# Mutating an antibody Fv against a Luteitalea DUF5666 protein

The target is a DUF5666 domain-containing protein from Luteitalea.

Target sequence: MRKFMLGVAAATLAFGTGLSAETKTVSGVLVDVTCNTKQGTEKATSEGHADCAASCAKKGSPLAVANDKGIYEVTGAWTENKNAKLIEFAGHKVEATGDVTEKDGKMIIAVSSIKMAH

Starting Fv, numbered sequentially along each chain: VH: QVQLQQPGAELVKPGASVKLSCKASGYSFSKSYMHWVKQRPGRGLEWIGRIRVSVDIAKYNEKFKSKATLTVDKPSSTAYMQLSSLTSEDSAVYYCARASLSSWGQIPYWGQGTTLTVSS VL: QAVVTQESALTTSPGETVTLTCRSSTGAVTDDNYANWVQEKPDHLFTGLIGGTSNRFPGVPARFSGSLIGDKAALTITGAQTEDEAIYFCALFHDNDWVFGGGTKLTVL

Structure prediction before any mutation:
């Protein structure tokens, strides 16, 4: 009986990883990750960059939803074929729904749906 | 003054394809969406799709995805909709309508439509 | 797929206030549906009136206003005029698509 108490501590560590994912709707501007990193979120989310973001998306550049909380890099099926489903949304405010995870301080959203917002 | 100029009528045979035009003037053609809308008597309006002009990317109503193809010719400021495998169900008036990129949720400017007649 | 429903016909008189409504089958209409109102006059003369629920387009007379009333989008004509006799369509934004209503025929007697 006394040896089983050590096994409980190990079991609790094994369960912690399954609680990191959460389905959320994230609002922000769909930006090119490289542009957001180099120029900052304010400039990357401006209307003047909307066609630049779309052109970068068309080339297959990584995209993210950017807001005042940070950037949520878009992953999953919607990035396939050089962002084919995402290009129209680039540079627009969007509401993106999907599983949000945080790995090493980086937020990621596996998008299941996205819509244009204003 | 924003203007969207469409031919008044087209007459085509079943099974053929047709390419409808919408010539734009009075605004920045590149920084816009062009929408296409179908009107049949007693059936209201049906949204076919839109094209984001600057990147030549279209989004379609699923009902029309295999029927319609949206394109643009930027040098002539002209949007096109091609309709394929025409049937009598495609006989309708077709409108183009313009939204600015920055105000995409507002569709203020409309063409006067092209009447398409599909007849044997 | 969402269905957008409008009154098929309404009758009013010059100087009266009339309200046209636009209902969605998927639930309450909100500002996230970006309601647009379009006027059709004879010979396929289409004129955009209002977008984004309440934003009147340039050149549209001030008697036209857009709002949300309960769970519907609404177009109100305050002091209707005989030239307002037309068909009025609404469009609602649903999941990146636009859905139009069947149109309301407004008669001004």
């Amino acid at each position: 009986m006394r040896k089983f108490m050590l096994g409980v501590a190990a079991a609790t560590l094994a369960f912690g990883t399954g609680l990191s994912a959460e389905t959320k709707t994230v609002s922000g501007v769909l930006v090119d990750v490289t542009c957001n990193t180099k120029q900052g979120t304010e400039k990357a989310t401006s209307e003047g960059h909307a066609d630049c973001a779309a052109s970068c998306a068309k080339k297959g550049s990584p995209l993210a939803v950017a807001n005042d909380k940070g950037i949520y890099e878009v992953t999953g099926a919607w990035t396939e074929n050089k962002n084919a489903k995402l290009i129209e949304f680039a540079g627009h405010k969007v509401e993106a729904t999907g599983d949000v995870t945080e790995k090493d301080g980086k937020m990621i959203i596996a998008v299941s749906s996205i819509k244009m917002a204003h | 003054q924003v203007q969207l100029q469409q031919p008044g009528a087209e007459l085509v045979k079943p099974g053929a394809s047709v390419k409808l035009s919408c010539k734009a003037s009075g605004y920045s053609f590149s920084k816009s969406y062009m929408h296409w809308v179908k009107q049949r008597p007693g059936r209201g309006l049906e949204w076919i799709g839109r094209i984001r002009v600057s990147v030549d990317i279209a989004k379609y109503n699923e009902k029309f995805k295999s029927k319609a193809t949206l394109t643009v010719d930027k040098p002539s400021s002209t949007a096109y909709m091609q309709l394929s495998s025409l049937t009598s169900e495609d006989s309708a008036v077709y409108y183009c309508a313009r939204a600015s990129l920055s105000s995409w949720g507002q569709i203020p400017y409309w063409g006067q439509g092209t009447t398409l007649t599909v007849s044997s | 797929q969402a269905v957008v429903t409008q009154e098929s016909a309404l009758t009013t008189s010059p100087g009266e206030t009339v309200t046209l409504t636009c209902r969605s089958s998927t639930g309450a209409v909100t500002d996230d549906n970006y309601a647009n109102w379009v006027q059709e006059k004879p010979d396929h003369l289409f004129t955009g009136l209002i977008g984004g629920t309440s934003n009147r387009f340039p050149g549209v007379p001030a008697r036209f206003s857009g709002s949300l009333i309960g769970d519907k989008a609404a177009l109100t004509i305050t002091g209707a005029q005989t030239e307002d006799e037309a068909i009025y369509f609404c469009a609602l934004f649903h999941d990146n698509d636009w859905v139009f209503g069947g149109g309301t025929k407004l008669t001004v007697l």

All structures and outcomes here are computed predictions, not assay measurements.

## VH Y33->L

VH Y33 hydrogen-bonds to the backbone of target E88, and both packs against and hydrogen-bonds to target H92. Under this variant, interaction with the target is predicted to be strongly disfavoured. No reliable pose emerges. Leucine has neither ring nor hydroxyl, so it probably cannot replace those contacts.

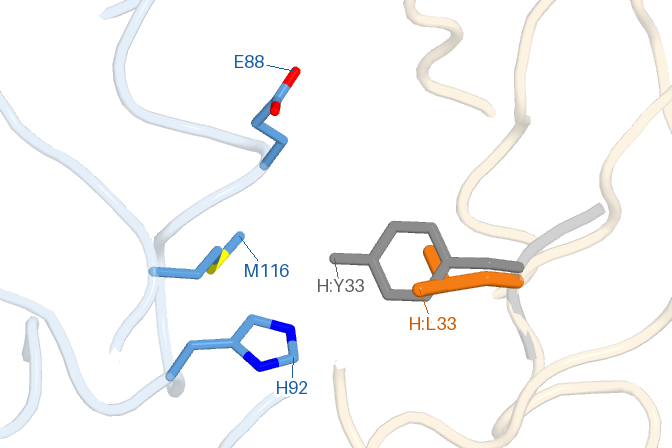
VH Y33->L, with the old side chain gray, the new one orange, and target E88, H92 and M116 blue. The close-ups each come from a single predicted structure, whose polar contacts are dashed; the discussion ignores those that don't recur across predictions.

## VH R52->M and VL Y34->E

VH R52 forms a salt bridge with target D51 and hydrogen-bonds to the backbone of target A50, E88 and A90. VL Y34 lies against target A117 and H118, bonding to the latter's backbone. Carrying both mutations, the binder is probably much weaker than the running best. The model cannot place it with confidence, and either the lost charge or the lost ring could be responsible.

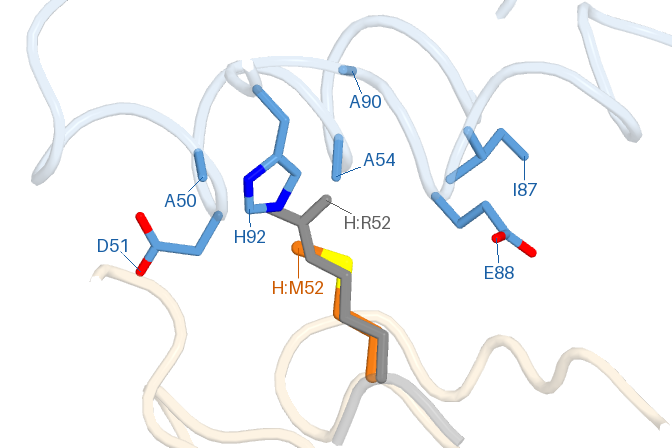
VH R52->M near target A50, D51, E88 and A90.

## VH S102->K, VH W104->Y and VL Y34->F

VH S102 grazes target E47 and H118. VH W104 covers target M116, A117 and H118, hydrogen-bonding to H118, beside VL Y34. For this variant, predicted binding persists about unchanged.

VH K102 packs on target E47, VH Y104 meets target H92, M116 and the A117 backbone, and VL F34 covers target M116 through H118. VL D31 and D32 reach target H118, but VH R52 loses its salt bridge. Gains and losses may cancel, and the starting design stays.

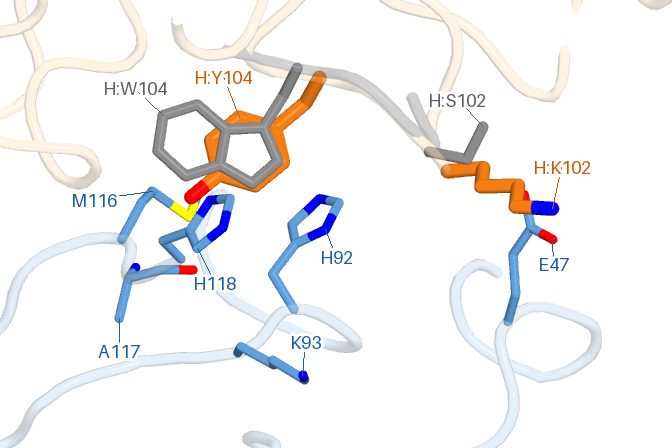
VH W104->Y and S102->K near target E47, H92, M116 and H118.

## VH R52->W

This mutation alone replaces the arginine linking target D51 to the nearby backbone. The variant's binding is assessed as far weaker than that of the running best, and no dependable pose is found. A rigid, neutral indole probably cannot reproduce arginine's spread of polar contacts.

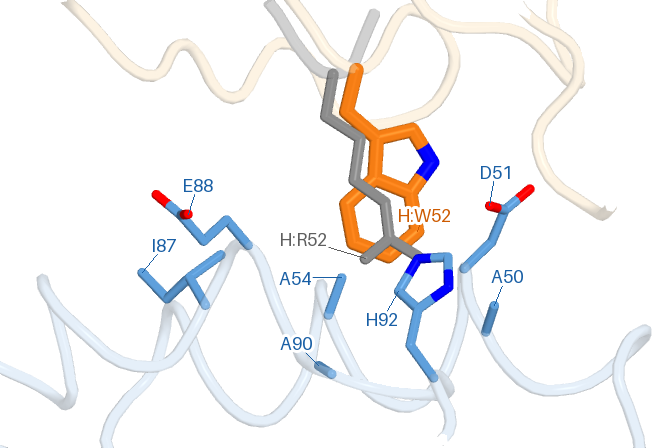
VH R52->W near target D51, E88 and A90.

## VH Y33->Q and VH R52->S

Both original residues hydrogen-bond to the target E88 backbone, with VH Y33 also holding target H92 and VH R52 holding target D51. When the pair is modelled, the complex is greatly destabilized. Its geometry is uncertain, but polarity alone seems a poor substitute for the ring and the long, charged side chain.

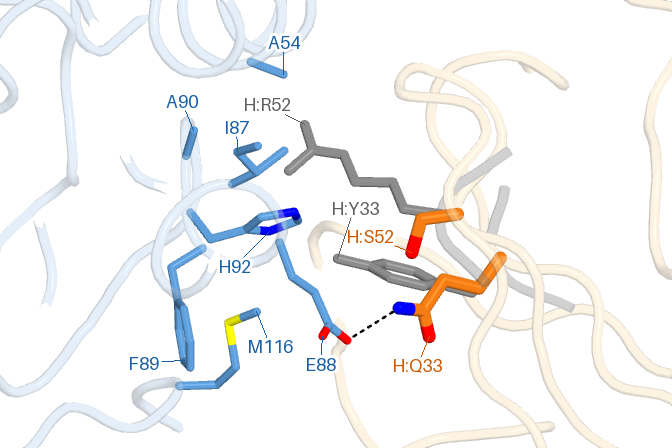
VH R52->S and Y33->Q near target E88, A90 and H92.

## VH R52->L and VH K59->R

VH R52 pairs with target D51, while VH K59 rests against target E88. The predicted call is that these mutations do little to binding.

VH L52 only brushes target I87 and E88, and VH S54 loses its hydrogen bond to target D51. VH R59, however, adds a salt bridge to target E88. That may compensate, though neither mutation is tested alone. The running best is unchanged.

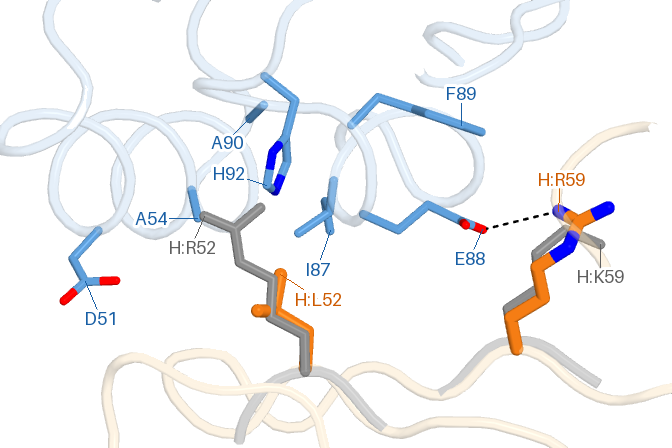
VH R52->L and K59->R near target D51, I87 and E88.

## VH Y33->H

The tyrosine being replaced spans target H92 and the E88 backbone. Under this variant, interaction is expected to be heavily disfavoured. No convincing pose results. Histidine keeps a polar ring but is shorter, suggesting that tyrosine's reach matters.

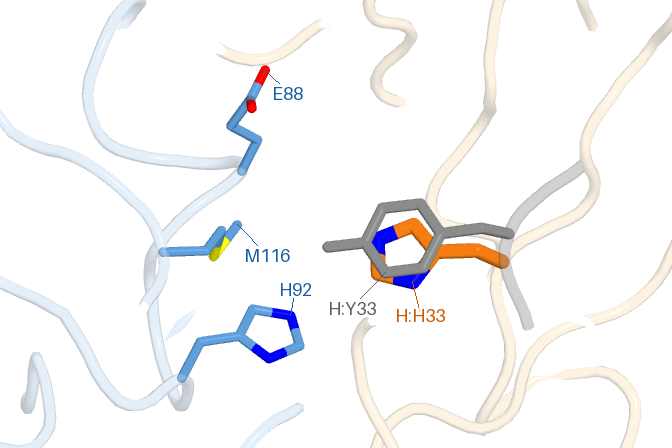
VH Y33->H near target E88, H92 and M116.

## VH R52->V

VH R52 supplies the salt bridge to target D51 and the neighbouring backbone bonds. Carrying valine, the binder is probably far weaker than the running best, and its placement is unresolved. Valine offers no side-chain polar contacts, and here no second mutation could offset their loss.

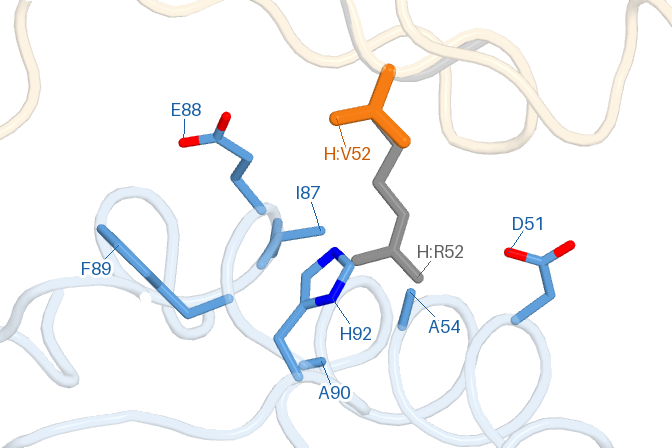
VH R52->V, laid onto the earlier design's pose, near target D51, I87 and E88.

## VL Y34->F

VL Y34 packs on target A117 and H118 and hydrogen-bonds to the H118 backbone. For this variant, binding probably improves, and it becomes the running best.

VL F34 keeps the packing without the hydrogen bond. VL D31 now touches target H118, VL D32 hydrogen-bonds to it, and VH V55 gains contact with target I87. Removing the hydroxyl may let the loop settle better around the target's C-terminus, a benefit possibly masked by the accompanying mutations when F34 appeared earlier.

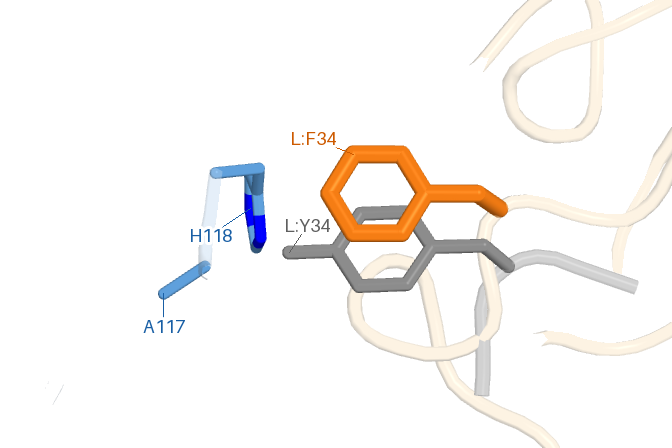
VL Y34->F beside target A117 and H118.

## VH L101->I and VL N96->L

VH L101 packs on target H92. VL N96 contacts target F89 and K115 and hydrogen-bonds to the backbone of target I114 and M116. This variant's computed binding is stronger than that of the running best, so both mutations carry forward.

VH I101 makes only glancing contacts, while VL L96 packs on target F89. VL D32 gains a salt bridge to target K115, although VH Y33 and R52 release the target E88 backbone. Leucine plausibly suits the nonpolar F89 surface, but the credit cannot be divided.

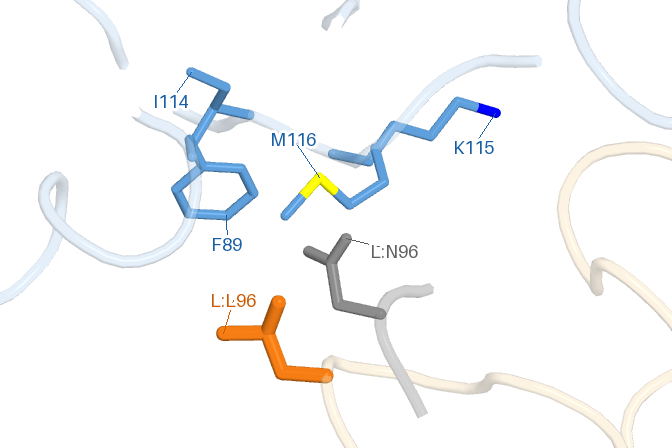
VL N96->L near target F89, I114, K115 and M116.

## VH I57->Y, VH S102->G and VH W104->Y

In the running best, VH I57 touches target K58 and I87, VH S102 hydrogen-bonds to target E47, and VH W104 packs on target H92 and M116. When these mutations are modelled, the complex is stabilized, and all are kept.

VH Y57 packs on target I87 and E88 and hydrogen-bonds to the target A84 backbone. VH Y104 retains the packing and adds a hydrogen bond to target E88, while VH G102 nearly loses touch with target E47. The tyrosines may help by combining packing with polar contacts, though no mutation is isolated.

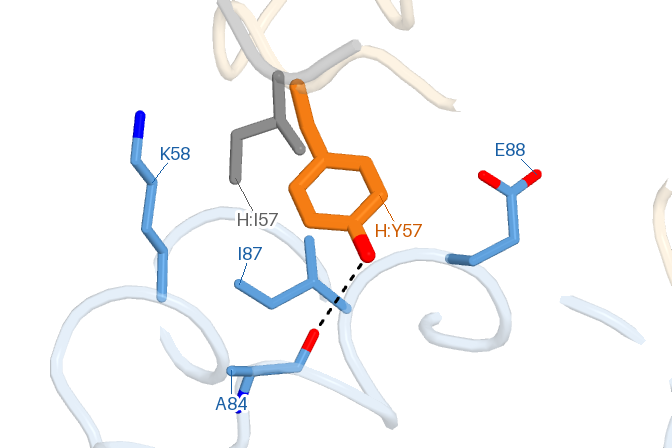
VH I57->Y near target K58, A84, I87 and E88.

## VH R52->M and VL L96->F

VH R52 now contacts target D51, A54 and the backbone of A50, I87 and A90. VL L96 sits against target E88, F89 and M116. The predicted call is sharply reduced binding.

VH M52 merely packs on target A50 and A54, and VL F96 contacts target W78 and F89. VH S54 leaves target D51, which pairs with VH K31 instead. That new salt bridge apparently cannot replace arginine's network, although the bulkier F96 may also contribute.

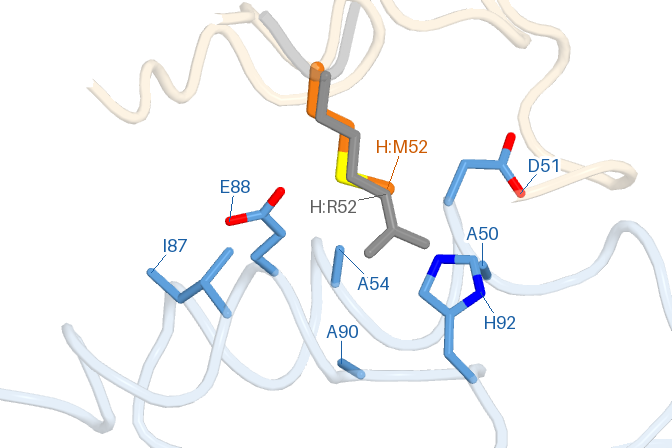
VH R52->M near target A50, D51, A54 and I87.

## VH S100->T, VH I107->D and VL L96->T

VH S100 and I107 have no stable target contacts, whereas VL L96 packs on target E88, F89 and M116. Under this variant, interaction is predicted to be strongly disfavoured. VL T96 no longer reaches target M116, and both VH positions remain out of contact. Thinner packing and a disturbed CDR-H3 are possible causes.

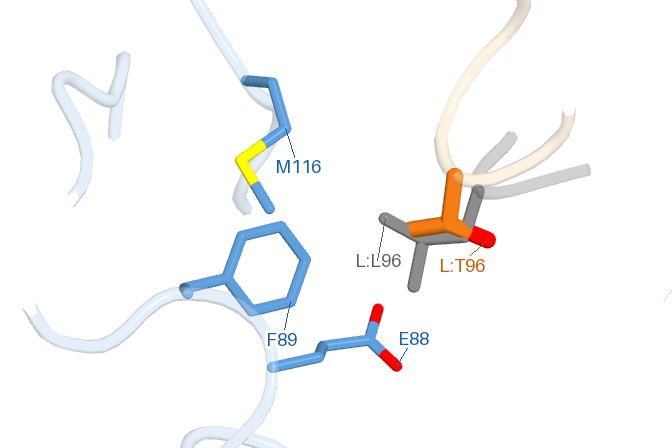
VL L96->T near target E88, F89 and M116.

## VH I107->D

VH I107 lies in CDR-H3 without steadily touching the target. Carrying this mutation alone, the binder is probably weaker than the running best. The aspartate makes no lasting contact either, so contacts do not explain the result; a charge here may unsettle the loop. The drop is smaller than in the preceding variant, implying an added cost from VH S100->T, VL L96->T or both.

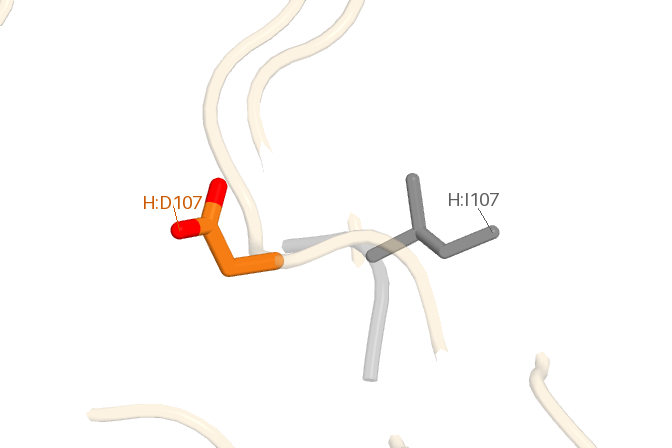
VH I107->D, with no target residue close enough to draw.

## VH S28->T

VH S28, in CDR-H1, has no persistent contact with the target. For this variant, binding probably stays about the same. Threonine also remains clear of the target, consistent with a conservative change outside the interface. It is not carried forward.

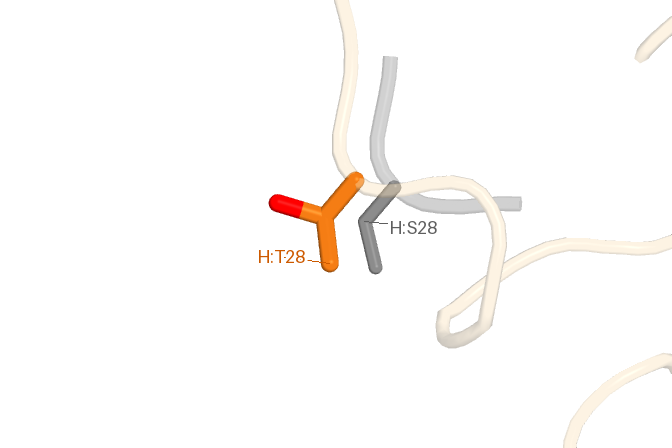
VH S28->T, with no target residue near enough to show.

## VH Q106->E, VL F57->V and VL L96->T

Of the original residues, only VL L96 steadily touches the target, at E88, F89 and M116. This variant's modelled binding is weaker than that of the running best.

VL T96 retains only target E88, the other mutated positions stay out of contact, and VH R50 loses its salt bridge to target E88. Threonine may be too small and polar for this patch, though it is never tested alone.

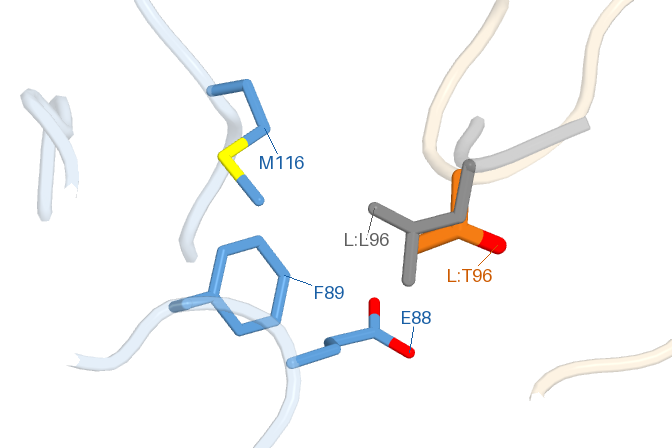
VL L96->T beside target E88, F89 and M116.

## VH Y33->N, VH S54->R and VH Y57->F

VH Y33 hydrogen-bonds to target E88 and H92, and VH S54 to target D51. VH Y57 bonds to the target A84 backbone and packs on I87 and E88. When these mutations are modelled, the complex is severely destabilized.

VH R54 gains a salt bridge to target D51, but VH N33 disengages and VH F57 keeps only target I87. Losing Y33 is a likely contributor, given the single mutations at that position.

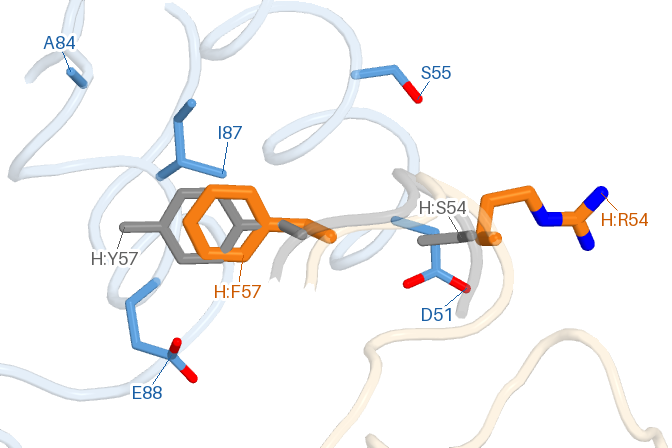
VH Y57->F and S54->R near target D51, A84, I87 and E88.

## The final design and what the target favours

The best design carries VH I57->Y, L101->I, S102->G and W104->Y, with VL Y34->F and N96->L. It is predicted to bind far better than the start, with a confidently modelled interface.

Final sequence: VH: QVQLQQPGAELVKPGASVKLSCKASGYSFSKSYMHWVKQRPGRGLEWIGRIRVSVDYAKYNEKFKSKATLTVDKPSSTAYMQLSSLTSEDSAVYYCARASIGSYGQIPYWGQGTTLTVSS VL: QAVVTQESALTTSPGETVTLTCRSSTGAVTDDNFANWVQEKPDHLFTGLIGGTSNRFPGVPARFSGSLIGDKAALTITGAQTEDEAIYFCALFHDLDWVFGGGTKLTVL

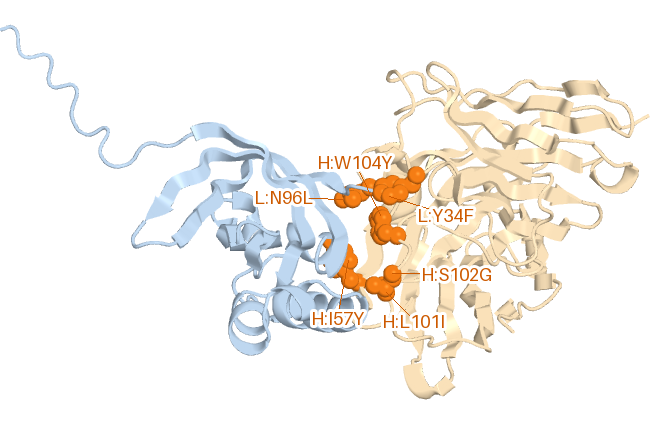
The final complex, with the target pale blue, the binder pale orange and side chains that differ from the start as orange spheres.

The predictions favour tyrosine at VH 33, between target E88 and H92, and arginine at VH 52, linking target D51 to nearby backbone. VH S54 also holds target D51. Target E88 is surrounded by a salt bridge from VH R50 and by tyrosines at VH 57 and 104, which also pack on target I87 and on target H92 and M116, respectively.

On the VL side, the predictions favour nonpolar packing: phenylalanine at 34 against target M116 through H118, F93 on target M116, and leucine at 96 against target F89 and M116. VL D32 supplies a negative charge for target K115.

They argue against replacing VH Y33, or replacing VH R52, whose loss is tolerated only as leucine alongside VH K59->R. Aspartate at VH 107 is disfavoured despite lying outside the interface. Threonine and phenylalanine at VL 96 also look unpromising, though that evidence comes only from combined mutations.